# A minibinder for a Nocardia type VII secretion system-associated protein

Target, a type VII secretion system-associated protein from Nocardia, possibly a single domain of it: MDQPIPKTVIQQGDWFVLPAPSWNPDGPSATPPPEATVGGWMVEVDGTIGPFEPNPGYLPADDSTPSDPIDAMLRLIAAGEKLGDELVAMICHSVVEIGCGDDDLPLIGAAPDGAPCVVVATAAVQKRTVDVDRWMLMVGSDLPRIVPRGVDIMLNPSGVAPFRLLINTMRGDPATS

Starting binder, 63 residues: NILFVFFFLKKGDEKDKKNEVIIYIASDSDDEEEIEEAEKDLEPIIEELKKKGYKYKIKKIKL

The predicted pose of the binder on its target:
């Protein structure tokens, strides 16, 4: 039967590249074009796999298509999966963007219940329609260094699966889910 | 349908120096053949991870 082998992760030089789920390779050596490249992990000479780096040029095909691995996990959590520890670990091993004010410090807004939150976007498309003009790239493991105590993280507030993450979850309590 | 395959990397520590990769296969399908095909596609990547000294696990998540 004429059944293509699905491509889930492709090694391109020093990168493990994540293609879009909708991309159909036209041969076993095909590589995704930039618009079908979700992002990747750089593999260093010593074998260390770096954080996931989203491709700012990637646009998901529609709302049912995750923008990045964190968004995919948020959708699973919204559907009832218990992946809290995995979410924290994935954020810590990913490049994300935090919303900032004019002073280059995190912009603190309010969640719907009035609690103070900063905004974190996990991919470029997640920044659209968010009322933040300045964003700072960082590896997610650095978020506790700059998010004030008592301020939580609002992940992807304009996305399909927004999620409020308590900052203390990232400060070394692995039993919290 | 396979919605997403993604890596979660756990760095080794002083007690267990091997790094670990947890590979998630997230799908809304009950079709075991689609999931087996995704696992087969990952085999070259898994072999490369083993060469670099990683342990690995595969976790399958159904929506």
């Amino acid at each position: 039967m004429d059944q293509p082998i699905p491509k889930t992760v492709i090694q391109q030089g020093d990168w493990f590249v994540l293609p879009a789920p909708s991309w159909n390779p036209d041969g076993p050596s095909a590589t995704p074009p930039p618009e079908a490249t979700v992002g990747g992990w750089m593999v260093e000479v010593d074998g260390t796999i770096g954080p996931f780096e989203p491709n700012p040029g990637y646009l998901p095909a529609d709302d049912s298509t995750p923008s990045d691995p964190i968004d995919a996990m948020l959708r699973l959590i919204a559907a009832g999966e218990k992946l809290g520890d995995e979410l924290v670990a994935m954020i810590c091993h990913s490049v994300v963007e935090i919303g900032c004010g004019d002073d280059d410090l995190p912009l603190i807004g309010a969640a719907p219940d009035g609690a103070p939150c900063v905004v974190v976007a996990t991919a470029a498309v997640q920044k659209r329609t968010v009322d933040v003009d300045r964003w700072m790239l960082m590896v997610g493991s650095d978020l506790p260094r700059i998010v004030p105590r008592g301020v939580d993280i609002m992940l992807n507030p304009s996305g399909v699966a927004p999620f409020r993450l308590l900052i203390n979850t990232m400060r070394g309590d692995p039993a919290t889910s | 349908n396979i919605l997403f395959v993604f890596f979660f990397l756990k760095k080794g520590d002083e007690k267990d120096k091997k790094n670990e990769v947890i590979i998630y296969i997230a799908s809304d399908s009950d079709d075991e053949e689609e999931i087996e095909e995704a696992e087969k596609d990952l085999e070259p990547i898994i072999e490369e991870l083993k060469k670099k000294g990683y342990k690995y696990k595969i976790k399958k998540i159904k929506l």

The target site included strand residues such as Gln11, Phe16 and Trp41, loops around Thr8, Ile49 and Pro66, and helical residues such as Met73, Leu76 and Met90. All structures and binding outcomes here were predicted from modeled complexes, not measured.

Each mutant was made from, and compared with, the best binder so far, called the parent. The starting binder could not be placed reliably on the target, so its residues had no assignable contacts.

## The binder's helix and strands 1 and 3

The first mutant changed Leu49 to Val in the binder's helix. The prediction was a regression from the parent. Its placement remained uncertain, so contacts could not explain the loss, although valine generally suits a helix less well than leucine.

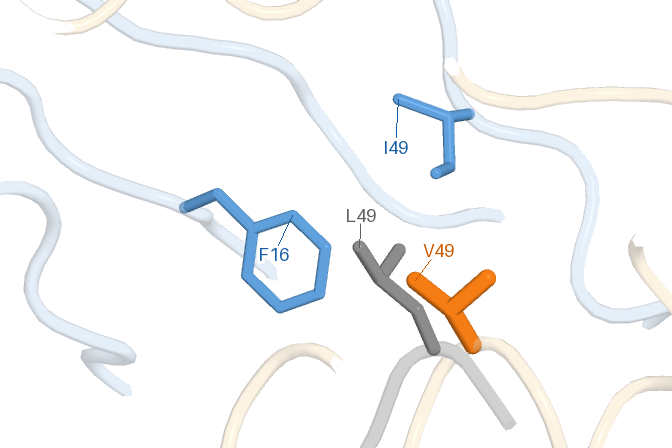
Leu49 to Val near target Phe16 and Ile49, with the old side chain gray, the new one orange and target residues blue. Each close-up shows one of several predicted models, with close polar atoms joined by dashes; the text follows the consensus of the predictions, so the two can differ.

Val5 to Ala in strand 1 was paired with Leu49 to Phe in the helix. The predicted verdict was an impaired binder. With the binding mode still unresolved, neither the smaller nor the larger side chain could be blamed.

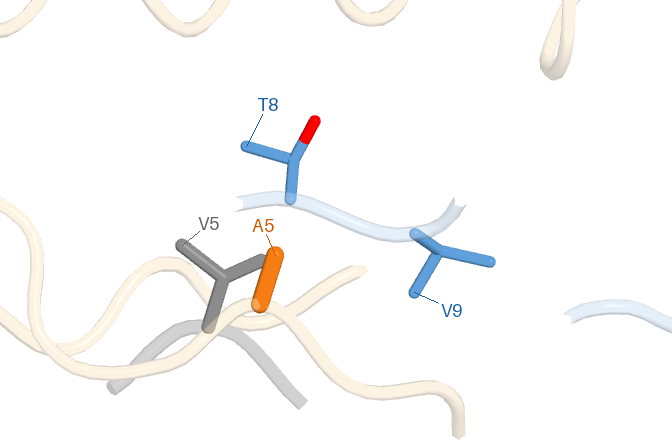
Val5 to Ala, shown with target Thr8 and Val9.

Lys52 to Glu in the helix came with Tyr54 to Ser in the following loop. Relative to the parent, this mutant was expected to bind worse. It reversed a charge and removed a ring, but offered no dependable complex in which to examine either.

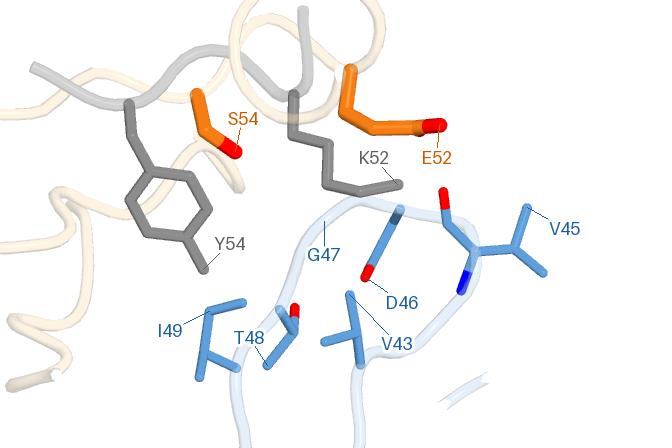
Tyr54 to Ser and Lys52 to Glu, shown with target Val43, Gly47 and Ile49.

Phe4 to Gln put a polar amide in place of a ring in strand 1. According to the prediction, it bound less well than the parent. Lost hydrophobic surface was a possible cause, though the placement was again too uncertain to tell.

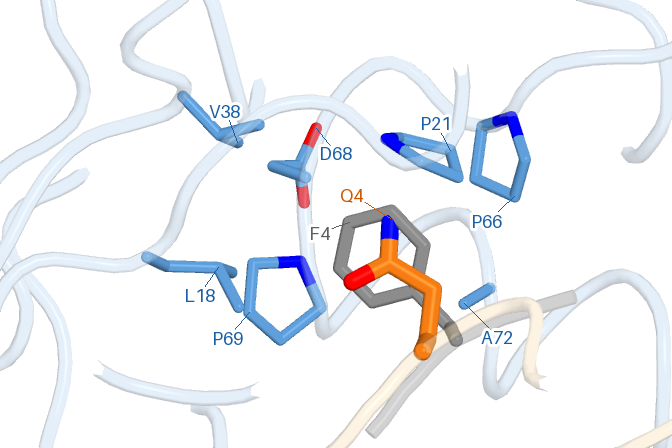
Phe4 to Gln, shown with target Leu18, Pro21, Val38 and Pro66.

Ile61 to Tyr changed a branched side chain in strand 3 to an aromatic one. Here predicted binding became far better, and the mutant became the parent. The binder now had a well-defined position, with Tyr61 against target Leu76, Glu81 and Leu83. The longer, flatter side chain probably covered the leucines well enough to anchor the complex, while its hydroxyl suited a partly polar edge.

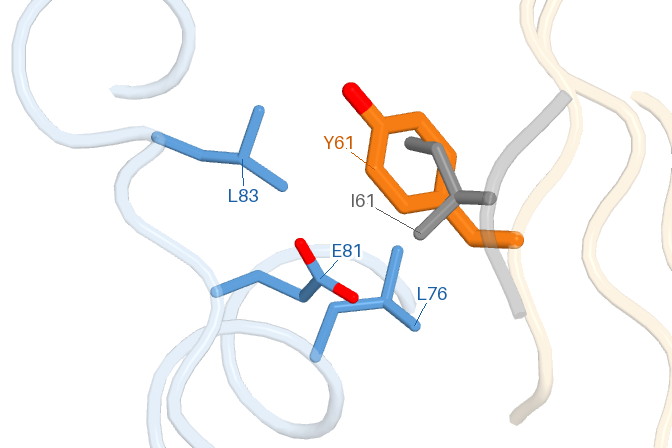
Ile61 to Tyr, shown with target Leu76, Glu81 and Leu83.

## The helix and the target's N-terminal segment

Ala38 to Gln and Glu48 to Gln altered helix residues that had grazed target Thr8 and rested against target Gln11, respectively. Together they lowered predicted affinity sharply. Gln38 still only grazed Thr8, and Gln48 made faint contact with target Gln11 and Phe16. Binder Ile2 also left target Thr65, and binder Asp41 left target Pro6. The helix may have seated less well, but the replacements could not be separated.

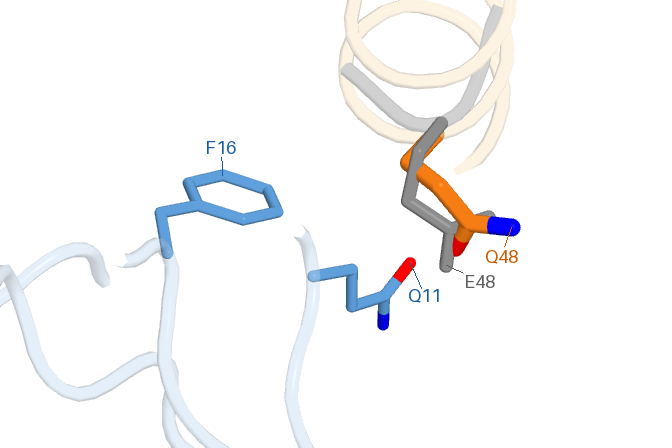
Glu48 to Gln, shown with target Gln11 and Phe16.

Asp41 to Ile replaced a helix residue that lay against target Pro6 and Thr8 and hydrogen-bonded to both the backbone and side chain of Thr8. The modeled result was a large regression. Ile41 kept only the Pro6 contact. A hydrocarbon side chain cannot accept hydrogen bonds, so losing that polar attachment was the likely cause.

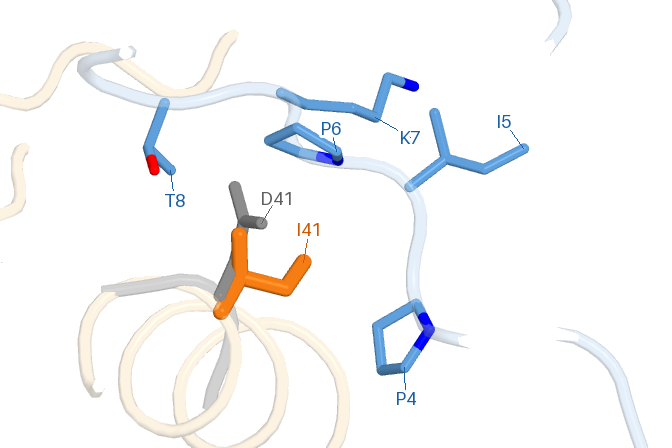
Asp41 to Ile, shown with target Pro6, Lys7 and Thr8.

Val5 to Gln was combined with Glu48 to Leu. Val5 had touched target Thr8 and Val9, and Glu48 target Gln11. The pair was predicted to impair binding. Gln5 hydrogen-bonded to Thr8 but left Val9, while Leu48 touched both Gln11 and target Phe16. Elsewhere, binder Asp41 lost its hydrogen bonds to Thr8 and binder Ile2 left target Thr65. The new bond may have come at the expense of more useful ones.

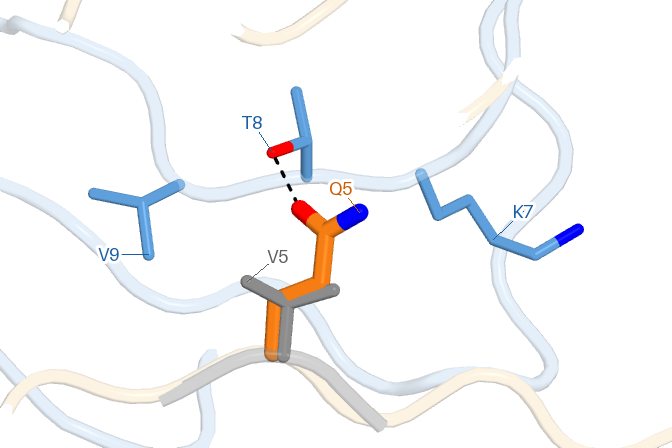
Val5 to Gln, shown with target Lys7, Thr8 and Val9.

## Strand 2 and the binder's C-terminus

Tyr24 to Leu removed a strand 2 ring that had lain against target Met73 and Met90. Relative to the parent, binding was expected to be about the same, and the parent was kept. Leu24 only brushed Met73. Binder Lys59 gained a salt bridge to target Glu86, binder Phe7 shifted from target Val9 to Ile49, and binder Leu63 left target Pro66. Either the ring contributed little or these shifts compensated.

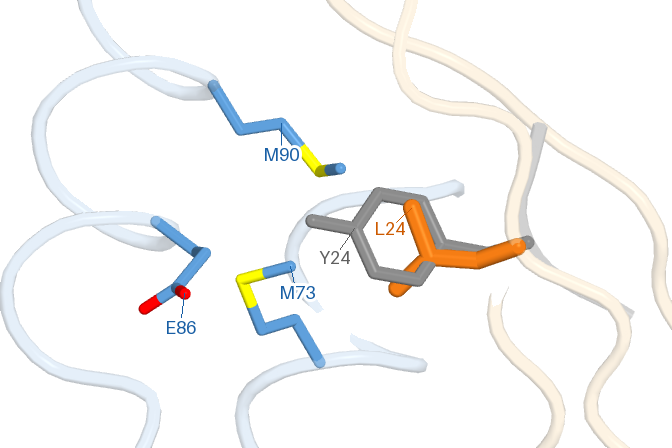
Tyr24 to Leu, shown with target Met73, Glu86 and Met90.

Tyr24 to Leu was then paired with Leu63 to Val. Besides the tyrosine's contacts with the methionines, this involved those of the terminal leucine with target Pro66 and Leu76. According to the prediction, the mutant bound far worse. Leu24 brushed both methionines and Val63 scarcely reached Leu76. Binder Asp41 left target Pro6, while the Lys59 salt bridge reappeared and binder Phe8 reached target Met73. Since Leu24 alone had been tolerated, the shorter Val63 was the likely liability, at least in this combination.

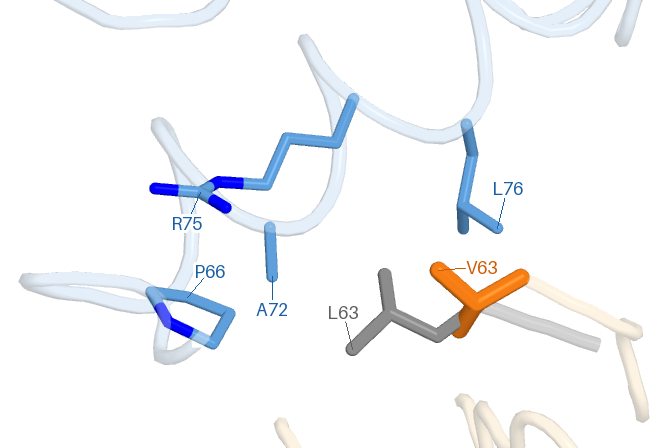
Leu63 to Val, shown with target Pro66, Ala72, Arg75 and Leu76.

## The helix face and the start of strand 1

Lys40 to Val and Asp41 to Asn changed a residue with no consistent target contact and its neighbor, which hydrogen-bonded to target Thr8. For this pair, predicted binding got worse. Val40 stayed clear of the target. Asn41 still touched Thr8 but hydrogen-bonded to the backbone of target Pro6 instead. This fitted a preference for the carboxylate, although a cost from valine in the helix could not be excluded.

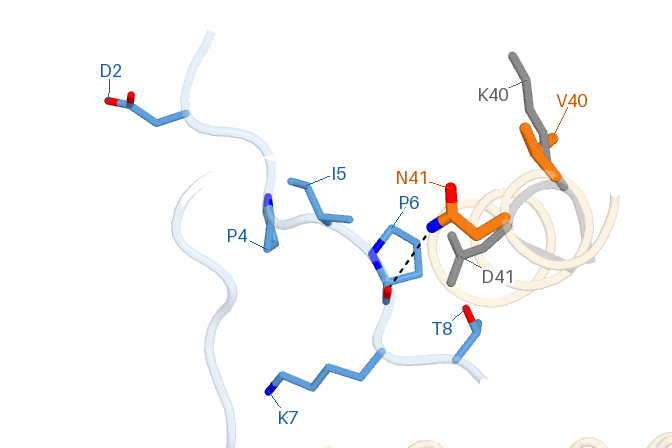
Asp41 to Asn and Lys40 to Val, shown with target Pro6, Lys7 and Thr8.

Glu48 to Ile and Leu49 to Val replaced the side chains resting on target Gln11 and Phe16, respectively. As a result, computed affinity fell steeply. Ile48 moved to Phe16, Val49 made no lasting contact, and binder Asp41 let go of target Thr8. New contacts from binder Phe8 to target His93 and binder Lys59 to target Glu86 did not make up for this. Adjacent beta-branched residues may have disturbed the helix, and Val49 had already fared poorly alone.

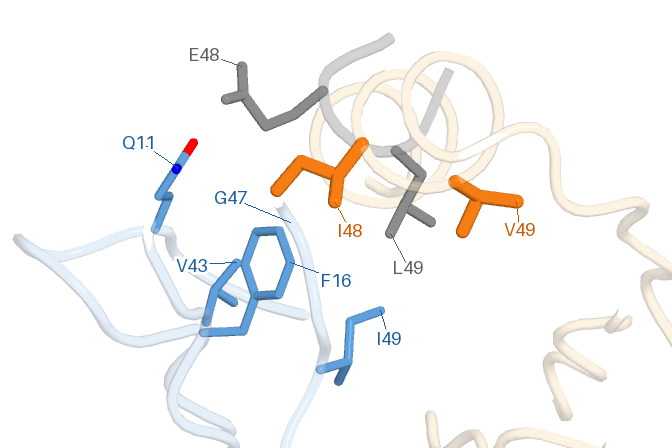
Glu48 to Ile and Leu49 to Val, shown with target Gln11, Phe16 and Ile49.

Phe4 to Tyr came with Tyr61 to Ile. Phe4 had sat among target Leu18, Pro21, Pro66, Asp68, Pro69 and Ala72, and Tyr61 against target Leu76, Glu81 and Leu83. The prediction was a large regression. The binder could no longer be placed reliably, as in every earlier design with Ile61. That reversion was probably enough to explain the loss, leaving the effect of Tyr4 unknown.

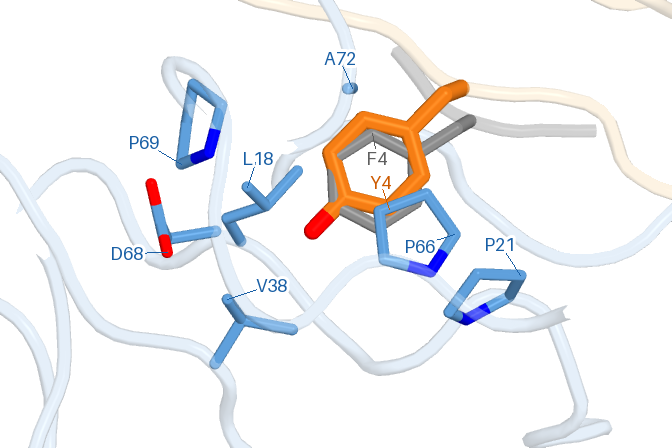
Phe4 to Tyr, shown with target Leu18, Pro21, Pro66 and Ala72.

Ile2 to Phe was paired with Lys52 to Arg. Ile2 had touched target Pro21, Ser64 and Thr65, and Lys52 target Val43 and Gly47. The predicted verdict was a weaker binder. Phe2 kept Pro21 but exchanged the other partners for target Pro66, while Arg52 kept only Val43. Either bulkier side chain may have fitted its loop less closely.

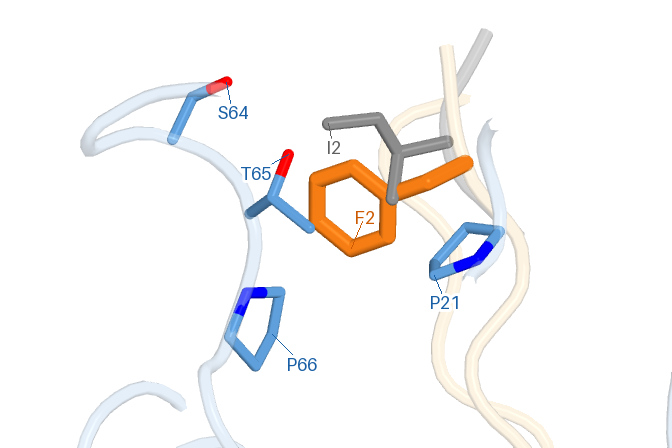
Ile2 to Phe, shown with target Pro21, Ser64, Thr65 and Pro66.

## Strand 1 and the surrounding contacts

Phe7 to Leu and Leu9 to Ile changed strand 1, where Phe7 had touched target Val9, Phe16 and Trp41, and Leu9 target His93. Relative to the parent, the mutant was expected to bind better, and both replacements were carried forward. Leu7 retained Val9 and Trp41, and Ile9 added target Ile49 to His93. Binder Ile2 left target Thr65 and binder Leu63 left target Leu76. The smaller Leu7 may have fitted more easily, and isoleucine favors strands, but neither was tested alone.

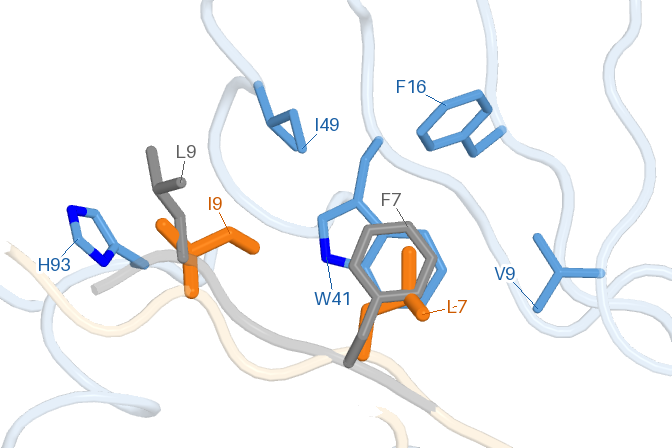
Phe7 to Leu and Leu9 to Ile, shown with target Val9, Phe16, Trp41, Ile49 and His93.

Lys52 to Leu came with Leu63 to Phe. Lys52 had rested on target Val43 and Gly47, and Leu63 on target Pro66 and Arg75. According to the prediction, binding hardly differed, so the parent stayed. Leu52 touched target Phe16 and Val43, and Phe63 added target Ala72 and Leu76. Binder Ile2 reached target Ser64, binder Ala26 reached target Leu76, and binder Glu48 hydrogen-bonded to target Gln11. The contacts did not explain why this broader interface brought no gain.

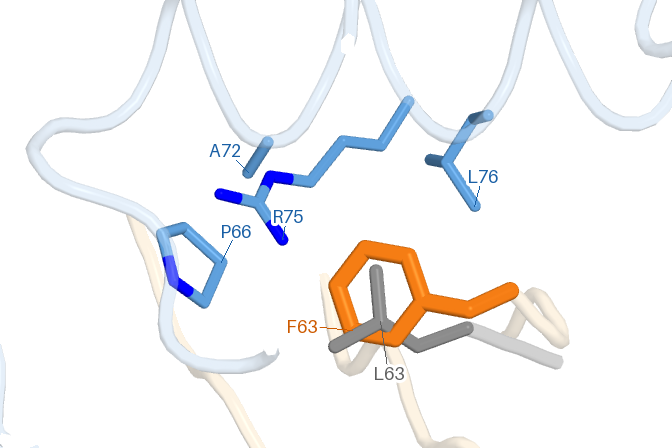
Leu63 to Phe, shown with target Pro66, Ala72, Arg75 and Leu76.

Phe8 to Leu was combined with Glu37 to Tyr. Phe8 had lain against target Glu86, Ala89 and Met90, while Glu37, in the helix, had no regular partner. Here predicted binding improved, and this mutant became the parent. Leu8 kept the same neighbors and Tyr37 also stayed off the target, so the contacts gave no explanation. A better leucine fit or one less negative charge near an acidic target could have helped.

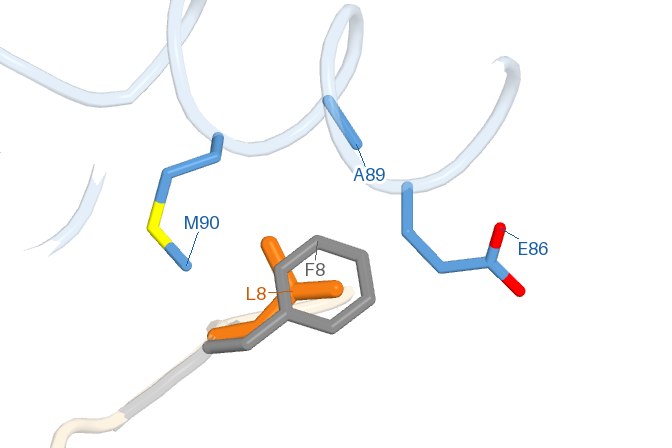
Phe8 to Leu, shown with target Glu86, Ala89 and Met90.

Phe4 to His was paired with Asp41 to Arg. In this parent, Phe4 sat among target Leu18, Pro21, Val38, Pro66, Asp68 and Ala72, and Asp41 had a salt bridge to target Lys7 as well as its bonds to Thr8. Predicted affinity dropped sharply. His4 kept only Pro21. Arg41 turned toward target Ile5 and Pro6 and hydrogen-bonded to the backbone of target Pro28. Added contacts from binder Leu7, Ile45 and Leu63 did not compensate. Both a polar ring in a largely hydrophobic pocket and a positive charge near Lys7 were plausible causes.

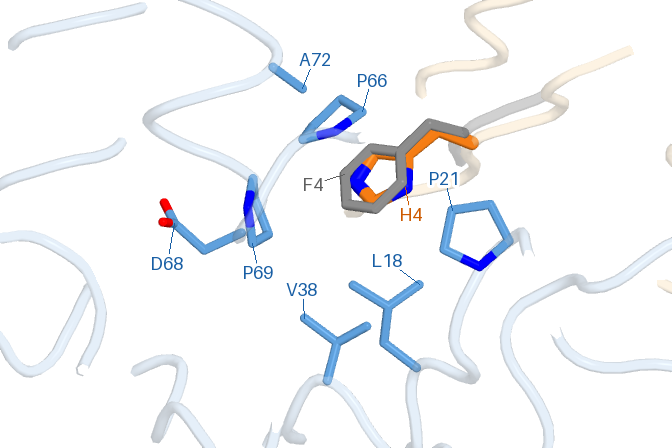
Phe4 to His, shown with target Leu18, Pro21, Val38, Pro66 and Ala72.

Tyr24 to Met replaced a ring that now touched only target Met73. The prediction was essentially no change, and the parent was kept. Met24 touched Met73 and target Leu83, while binder Asp41 lost some contact with target Lys7. Together with the leucine result, this suggested that position 24 tolerated several hydrophobic shapes.

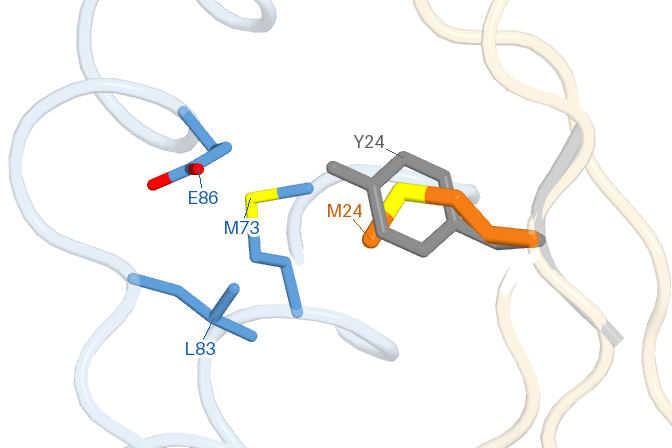
Tyr24 to Met, shown with target Met73, Leu83 and Glu86.

## What the target wants from a binder

The best design carried Ile61 to Tyr, Phe7 to Leu, Leu9 to Ile, Phe8 to Leu and Glu37 to Tyr. It had a confidently modeled interface and was predicted to bind far better than the starting binder.

Final binder: NILFVFLLIKKGDEKDKKNEVIIYIASDSDDEEEIEYAEKDLEPIIEELKKKGYKYKIKKYKL

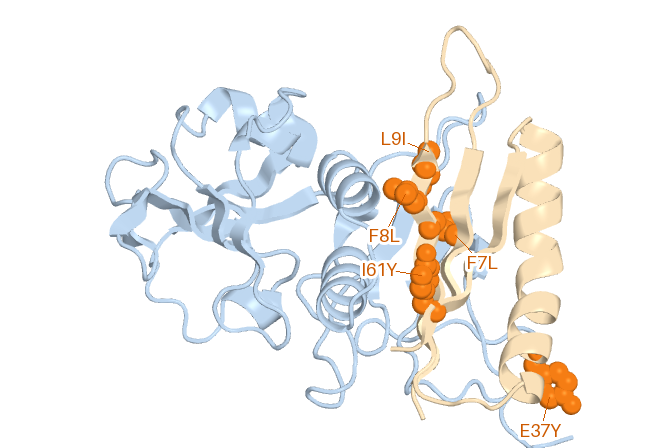
The final complex, with the target pale blue, the binder pale orange and side chains that differ from the start as orange spheres.

The predictions most clearly favored binder Tyr61 over target Leu76 and Leu83, and binder Asp41 beside target Lys7 and Thr8. Isoleucine was strongly disfavored at both positions, and every mutant that replaced Asp41 fared worse.

Between these anchors, the models favored a hydrophobic strand 1. Binder Phe4 filled the pocket around target Leu18 and Pro21, and binder Phe6, never varied, covered target Pro69, Ala72 and Met90. Binder Leu7, Leu8 and Ile9 met target Trp41, Met90 and Ile49, respectively. These aliphatic residues were favored as parts of paired replacements, so their individual contributions remained uncertain.

On the binder's helix, the predictions supported keeping Glu48 by target Gln11 and Leu49 on target Phe16. Binder position 24 accepted tyrosine, leucine or methionine, and position 63 appeared to need at least leucine's reach. The changes to avoid, on this evidence, were polar residues at position 4, valine at 49 or 63, and new contacts gained at the cost of Asp41's hydrogen bonds to target Thr8.